# A minibinder on the sheet of a DUF4823 protein

Our target was a bacterial DUF4823 domain-containing protein: MKITVKMMELWLLLVTAAAWLGGCAGCGGYEKGARVTPAFVAAQGSRVYVHPPKDQKLSGWMETYIDMELEHLGFKPVESPAPGDLLAYYSYSYDWDEPSYIRDFMIVFKPYPGNDPALLASASCYHRCSCSFTQAGGQEVHHAFTALREELNALAGAAIPDSWR

We started from this 76-residue minibinder: GPPELQFLAPSRPSPDRVRIFESDDSIFVFWPDGGVLQVLPDPDSTEEALEVLREFLAENGLEEEFEEFLRDRERR

The two are predicted to dock like this:
């Protein structure tokens, strides 16, 4: 049986889907996710202290990106925490041979102080492949915060209708 | 007091790549979907908390990731 044009179209769709799921094609493949609680929705506009991770070479650049994303979401990055503030812990990893190339990024939000057991929100971005050609974490941070914003909007959109207030 | 695990539950436990990191003496385990598990600092039971975490991660097929974290936790 000969392959028809329609069979080729189906085959191309299947190959494209497989490449999309498992390939390094384009190296723009990020796996991102976020979790948001109602308490994080209620905390929008809060001050956030971004705790620096120990022994991370790129923490200055990472904090710049994180502060920009926080401001975009309406939070207020601060240099020192106070009661009532949020606390953010983050981490990232980089290629062994190229420490300026970030492989993943993770952030979690808690109430200050850090020994409070509550977890308010989290976000992450992981590379799907070993290809690294972006500079110091900007894309990874942005992708994680994109997931965070999407979950935040989804939960806020599911909030109790005005007739409940 | 006894060690506690605090977490934002992943929607589905995944054998995918987790990341484990320590910050401000808390330990965090992240899943790619944004799920996170926290082990709070407890100076009286740090070793017990690590064993509880090991058992939890082993039950989820993640013991190798925990052993790598432990190796990285050691300072030179």
């Amino acid at each position: 049986m000969k392959i028809t044009v329609k069979m080729m179209e189906l085959w191309l769709l299947l190959v494209t889907a497989a490449a999309w799921l498992g390939g390094c094609a384009g190296c723009g493949g990020y796996e991102k996710g976020a979790r948001v609680t109602p308490a994080f929705v209620a905390a929008q506009g809060s001050r956030v202290y971004v705790h620096p991770p120990k022994d991370q070479k790129l923490s200055g650049w990472m904090e710049t990106y994180i502060d920009m994303e926080l401001e975009h979401l309406g939070f207020k990055p601060v240099e020192s925490p106070a009661p009532g503030d949020l606390l953010a812990y983050y981490s990232y990893s980089y290629d062994w041979d190229e420490p300026s190339y970030i492989r993943d990024f993770m952030i979690v939000f808690k109430p200050y102080p850090g020994n409070d057991p509550a977890l308010l929100a989290s976000a992450s971005c992981y590379h799907r492949c070993s290809c690294s050609f972006t500079q110091a974490g900007g894309q990874e941070v942005h992708h994680a915060f994109t997931a965070l914003r999407e979950e935040l909007n989804a939960l806020a959109g599911a909030a109790i209708p005005d007739s409940w207030r | 007091g006894p060690p506690e695990l605090q977490f934002l539950a992943p929607s589905r436990p995944s054998p995918d790549r987790v990341r484990i990191f320590e910050s401000d003496d808390s330990i965090f385990v992240f899943w790619p979907d944004g799920g996170v598990l926290q082990v709070l600092p407890d100076p009286d039971s740090t070793e017990e908390a690590l064993e509880v975490l090991r058992e939890f991660l082993a039950e989820n097929g993640l013991e190798e990731e925990f052993e790598e974290f432990l190796r990285d936790r050691e300072r030179r």

Every structure and binding outcome here was a model prediction, and experiments might tell a different story.

The site was a sheet with flanking loops. In its middle, target Y89, M106 and V108 met the binder's aromatic side chains. Around them, target R35, D104 and K110 offered charges, while target P117 and L119 provided a nonpolar patch on a loop. Each trial made two mutations in the best binder so far, which we'll call the baseline.

## The strands around target S122 and R35

Trial 1 combined F7->Q and V36->A, and the variant was expected to bind far less tightly than the baseline. Binder V36 had rested against target S122, while binder F7 only grazed target L119. The mutant could not be placed reliably, leaving no new contacts to inspect. Losing nonpolar bulk from two strands may have hurt the interface or the fold.

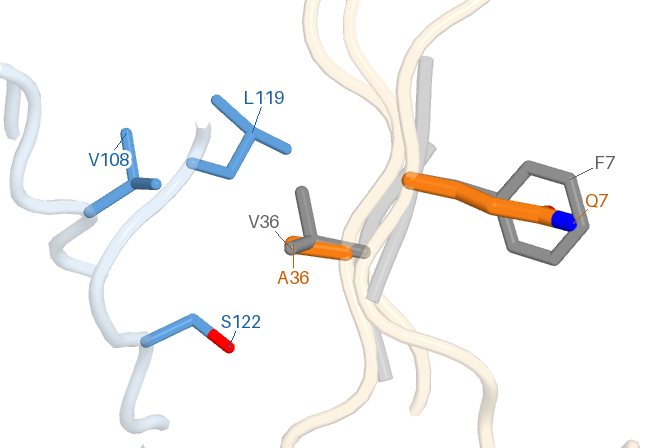
F7->Q and V36->A near target V108, L119 and S122, with old side chains gray, new ones orange and target residues blue. The close-ups each come from a single predicted structure, whose polar contacts are dashed; some don't hold up in repeat predictions, and the text doesn't count them.

For W31->I with G34->N, in trial 2, the predicted effect on binding was unfavorable. Isoleucine lost tryptophan's light touch on target S124 and Y126. Asparagine kept glycine's backbone hydrogen bond to target S122 and added bonds to target A34 and S124. But the binder shifted, and its P32 and D33 lost backbone hydrogen bonds. Perhaps a side chain at position 34 displaced the neighboring turn.

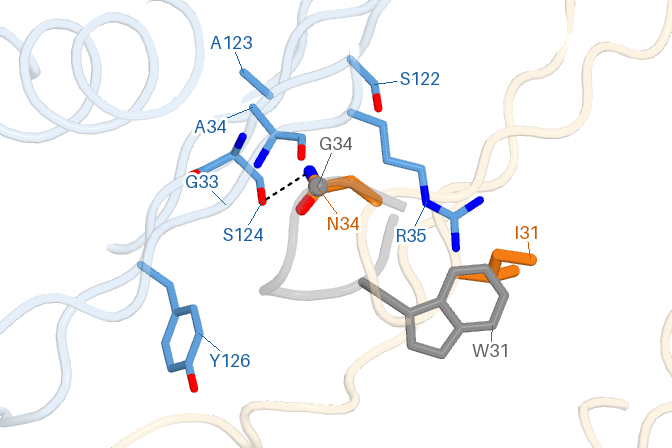
G34->N and W31->I beside target A34, R35, S122, S124 and Y126.

In trial 3, the model said A9->G with R75->M strengthened the interface. Glycine kept alanine's backbone hydrogen bond to target R35, and binder position 75 had no steady contact before or after. Some contacts elsewhere were lost, so the contacts did not explain the gain. Both mutations entered the baseline.

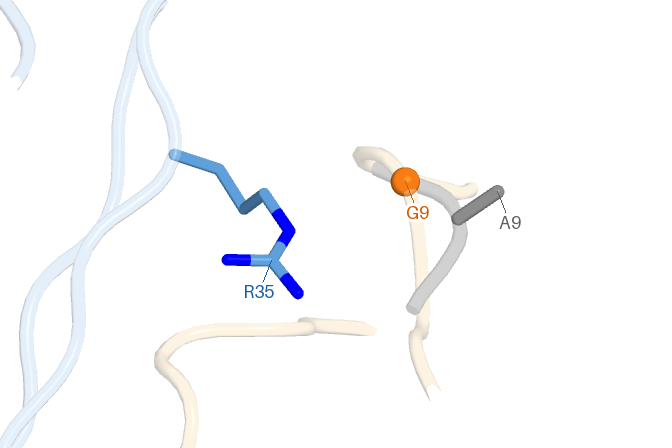
A9->G beside target R35.

## The patch around target L119 and the binder's turn

The Q6->R and Q38->R variant of trial 4 probably bound far worse, according to the model. Both glutamines had lain against target L119, and binder Q38 had hydrogen-bonded to target K110 and the backbone of target P117. No dependable bound structure emerged. Adding positive charge near a lysine was one plausible cause.

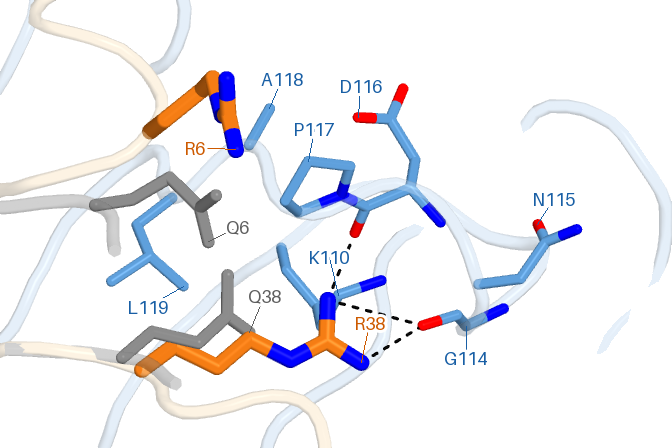
Q38->R and Q6->R near target K110, P117 and L119.

Given L8->A and P32->S, in trial 5, predicted binding dropped. Leucine had packed against target R35, T37, L119 and A121; of that packing, the shorter alanine kept only L119, though its backbone bonded to target R35. Serine gained hydrogen bonds to target E31 and S124 but lost proline's backbone pairing with target G33. Either reduced burial or a looser turn could have been responsible.

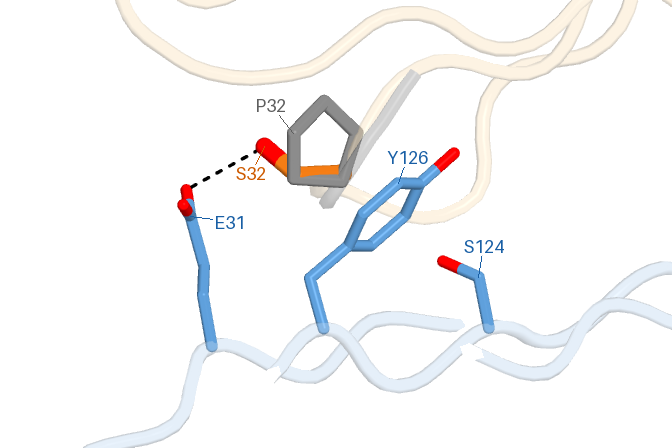
P32->S with target E31, S124 and Y126.

## The strand carrying target Y89

Trial 6 brought F21->W and D24->Y, a variant expected to bind less tightly than the baseline. Tryptophan extended phenylalanine's packing on target Y89 and S91 to target Y90 and M106. Tyrosine traded aspartate's hydrogen bond to target H51 for packing against target H51 and K54. Binder F28 also lost touch with target K110. The extra bulk apparently did not repay these losses.

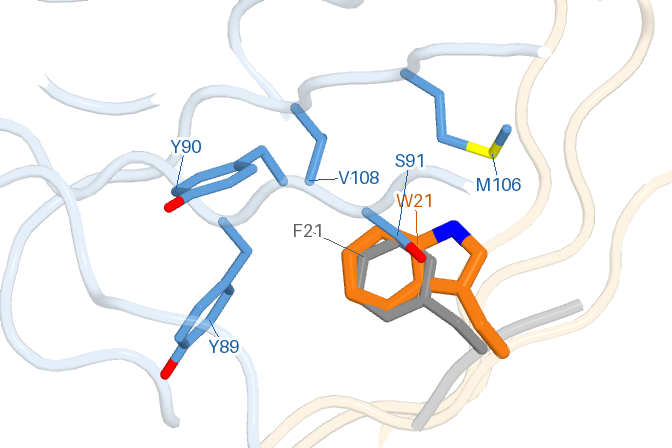
F21->W among target Y89, Y90, S91 and M106.

In trial 7, P15->S with S23->T had a favorable computed effect on binding. Binder position 15 made no lasting contact in either form. Threonine lay against target Y89 as serine had, while binder F21 regained packing on target Y90 and M106, and binder P32 recovered a backbone bond to target S124. Branched threonine suits strands and may have steadied this one, although neither mutation was tested alone. Both were carried forward.

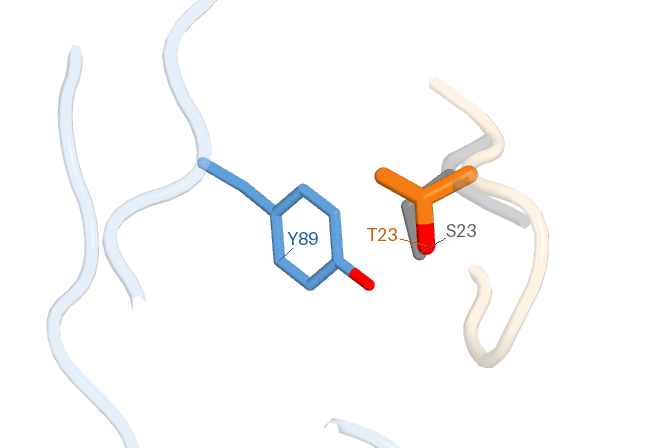
S23->T beside target Y89.

## Across the sheet, between target M106 and R35

The model said F7->E with F30->V, in trial 8, weakened the interface. Binder position 7 still only brushed target L119. Binder F30 had covered target M106, I107 and V108 and made a backbone bond to target Y126, whereas valine reached only M106. The cost could have come from that smaller footprint or from the new negative charge.

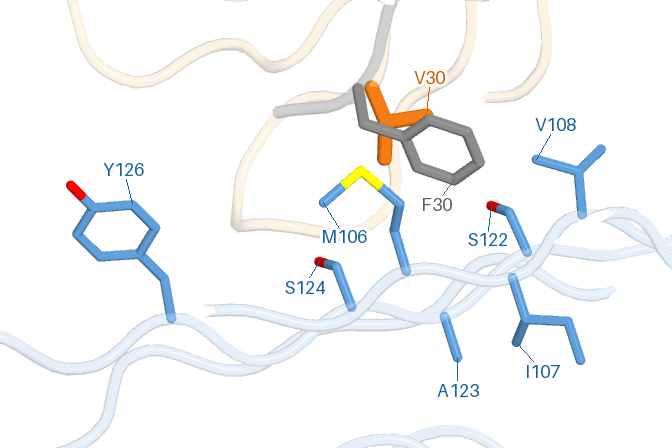
F30->V facing target M106, I107, V108 and Y126.

With L8->P and D33->E, the trial 9 variant probably bound far worse, going by the prediction. Proline kept leucine's contact with target L119 but lost target R35 and A121. Glutamate, despite carrying the same charge, lost aspartate's salt bridge and backbone bond to target R35. Proline may have distorted the strand, or the longer acid may have fitted the turn poorly.

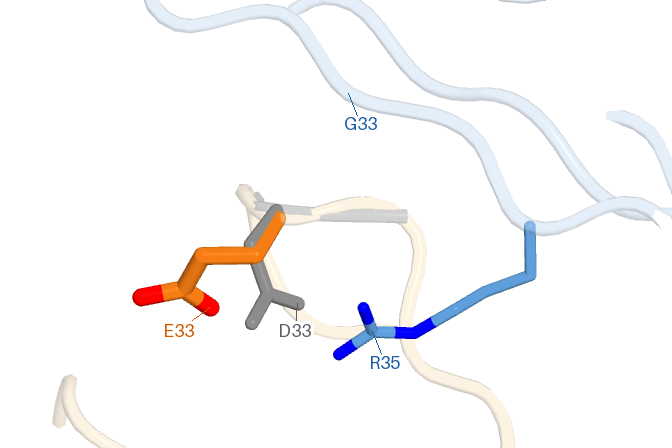
D33->E beside target G33 and R35.

Given Q6->T and R19->T, in trial 10, modelled binding stayed about level, and the baseline stood. Binder position 6 exchanged packing on target P117 for a hydrogen bond to its backbone and contact with target L119. Binder position 19 lost its salt bridge to target D104 but still engaged target M106 and Y126, suggesting that the bridge was replaceable.

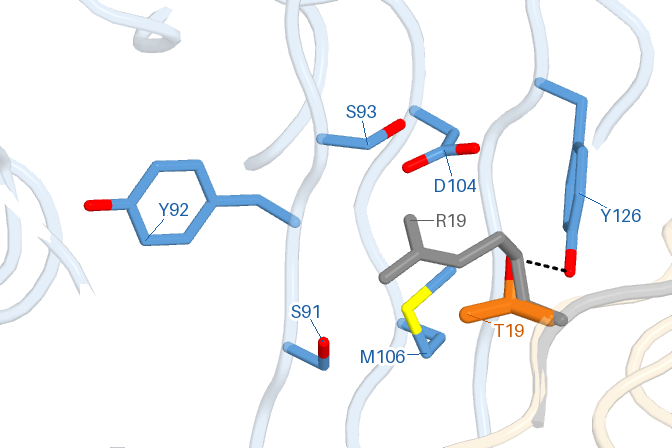
R19->T near target D104, M106 and Y126.

Trial 11 paired W31->I with V36->S, and this variant was expected to bind far less tightly than the baseline. Binder W31 had made a backbone bond to target S124, and binder V36 had leaned on target S122. The mutant's placement was too uncertain to read. Both positions had now lost nonpolar bulk in two unfavorable trials, though never as single mutations.

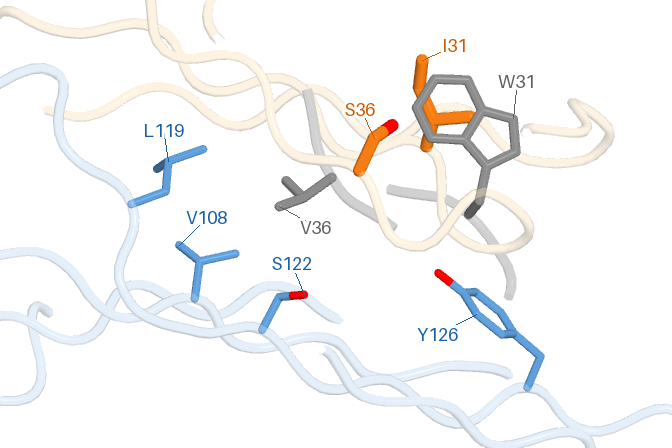
V36->S and W31->I near target V108, L119, S122 and Y126.

For R19->Y with F30->S, in trial 12, the predicted effect was essentially null, and neither was kept. Tyrosine gave up the bridge to target D104 but spread over target S91 and S93, hydrogen-bonding to S91 and the backbone of target Y92. Serine kept target M106 but lost target I107 and V108. Binder R17 took over the salt bridge, which may have helped compensate.

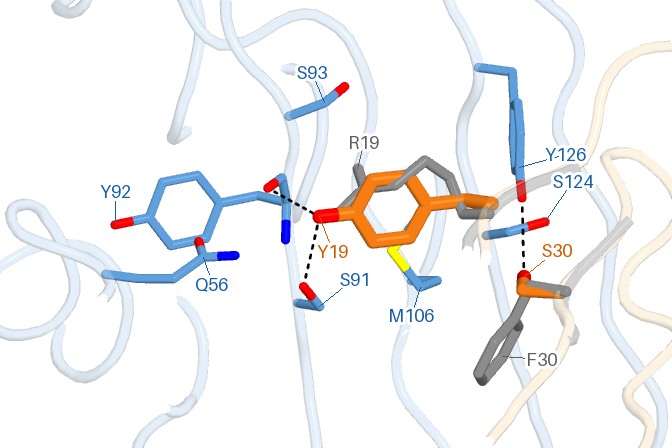
R19->Y and F30->S with target S91, Y92, S93, M106 and Y126.

## Around target K110 and V108

In trial 13, the model said G9->S with Q38->R greatly weakened the interface. Serine engaged target R35 more closely than glycine had. Arginine bonded to the backbone of target G114 and D116, but replaced glutamine's hydrogen bond to target K110 with a close approach of like charges. Binder F28 also lost that lysine. Repulsion would fit both this result and trial 4.

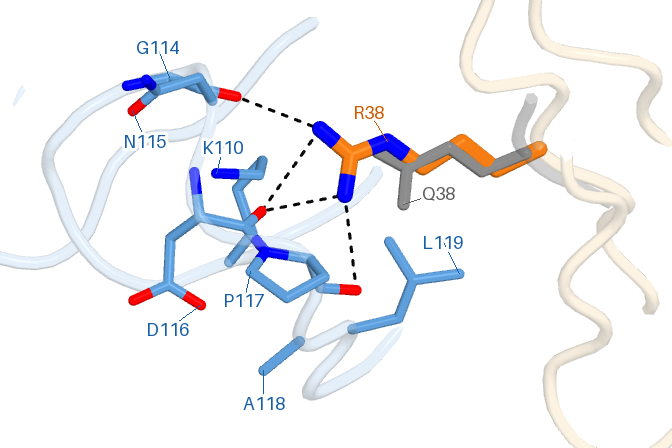
Q38->R near target K110, G114, D116 and L119.

The F28->L and F30->Q variant of trial 14 probably bound about equally, as modelled, so the baseline stayed. Binder F28 had packed against target Y89, V108 and K110; leucine merely skimmed target Y89 and L119. Glutamine kept target M106 and bonded to the backbone of target I107 and A123. Binder V36 gained target V108 and L119, perhaps offsetting the missing rings.

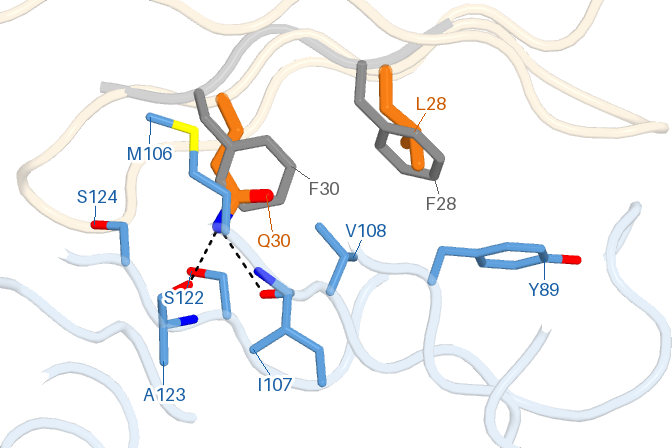
F30->Q and F28->L facing target Y89, M106, I107, V108 and A123.

Given F30->V and P41->R, in trial 15, predicted binding rose, and both were kept. Valine again retained only target M106, and binder position 41 had no steady contact either way. Elsewhere, binder V36 gained target V108, and binder D25 switched its hydrogen bond from target Y89 to the backbone of target N115. The same valine had appeared in trial 8, so the partner mutation evidently mattered, though the contacts did not show how.

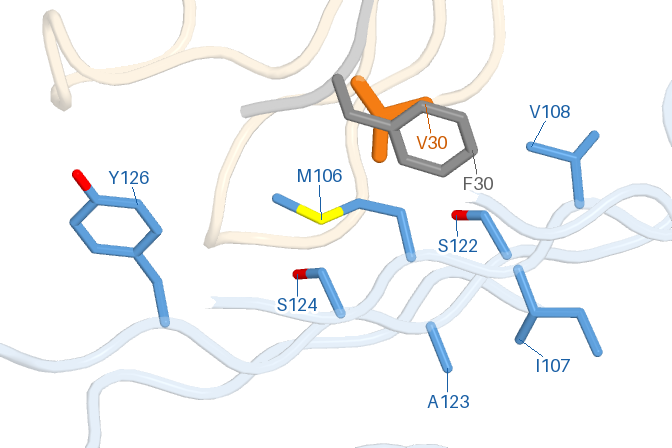
F30->V beside target M106, V108 and Y126.

## What this target wanted

The best design came from trial 15 and carried A9->G, P15->S, S23->T, F30->V, P41->R and R75->M. It was predicted, with a confident interface, to bind far better than the start.

Its sequence was: GPPELQFLGPSRPSSDRVRIFETDDSIFVVWPDGGVLQVLRDPDSTEEALEVLREFLAENGLEEEFEEFLRDREMR

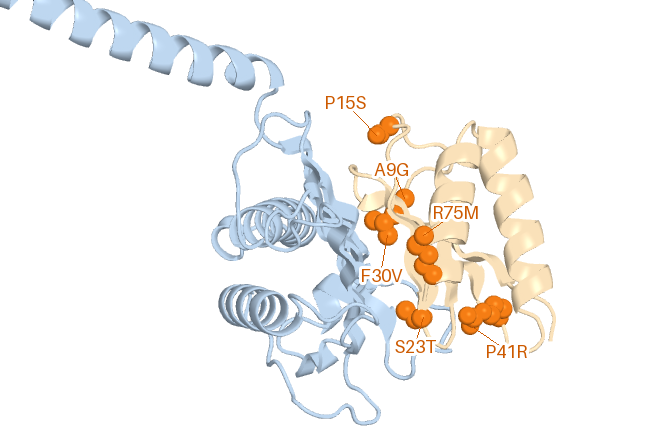
The whole final complex, with the target pale blue, the binder pale orange and side chains that differ from the start as orange spheres.

Because mutations came in pairs, the lessons for single positions remained inferences. The predictions favored a binder with leucine at 8 against target R35, L119 and A121, valine at 36 against target V108 and L119, and neutral glutamine at 38 linking target K110 and P117. They also favored keeping binder W31 and the following P32, D33 and G34, which supplied backbone hydrogen bonds and a short acid for target R35. Binder F21 and T23 covered target Y89, while binder positions 19, 28 and 30 accepted quite different side chains in some pairings.

The changes to avoid, on these predictions, were positive charge beside target K110, smaller side chains at binder 8 or 36, extra bulk at binder 21 and 24 together, and disturbance of the binder's turn from 31 to 34.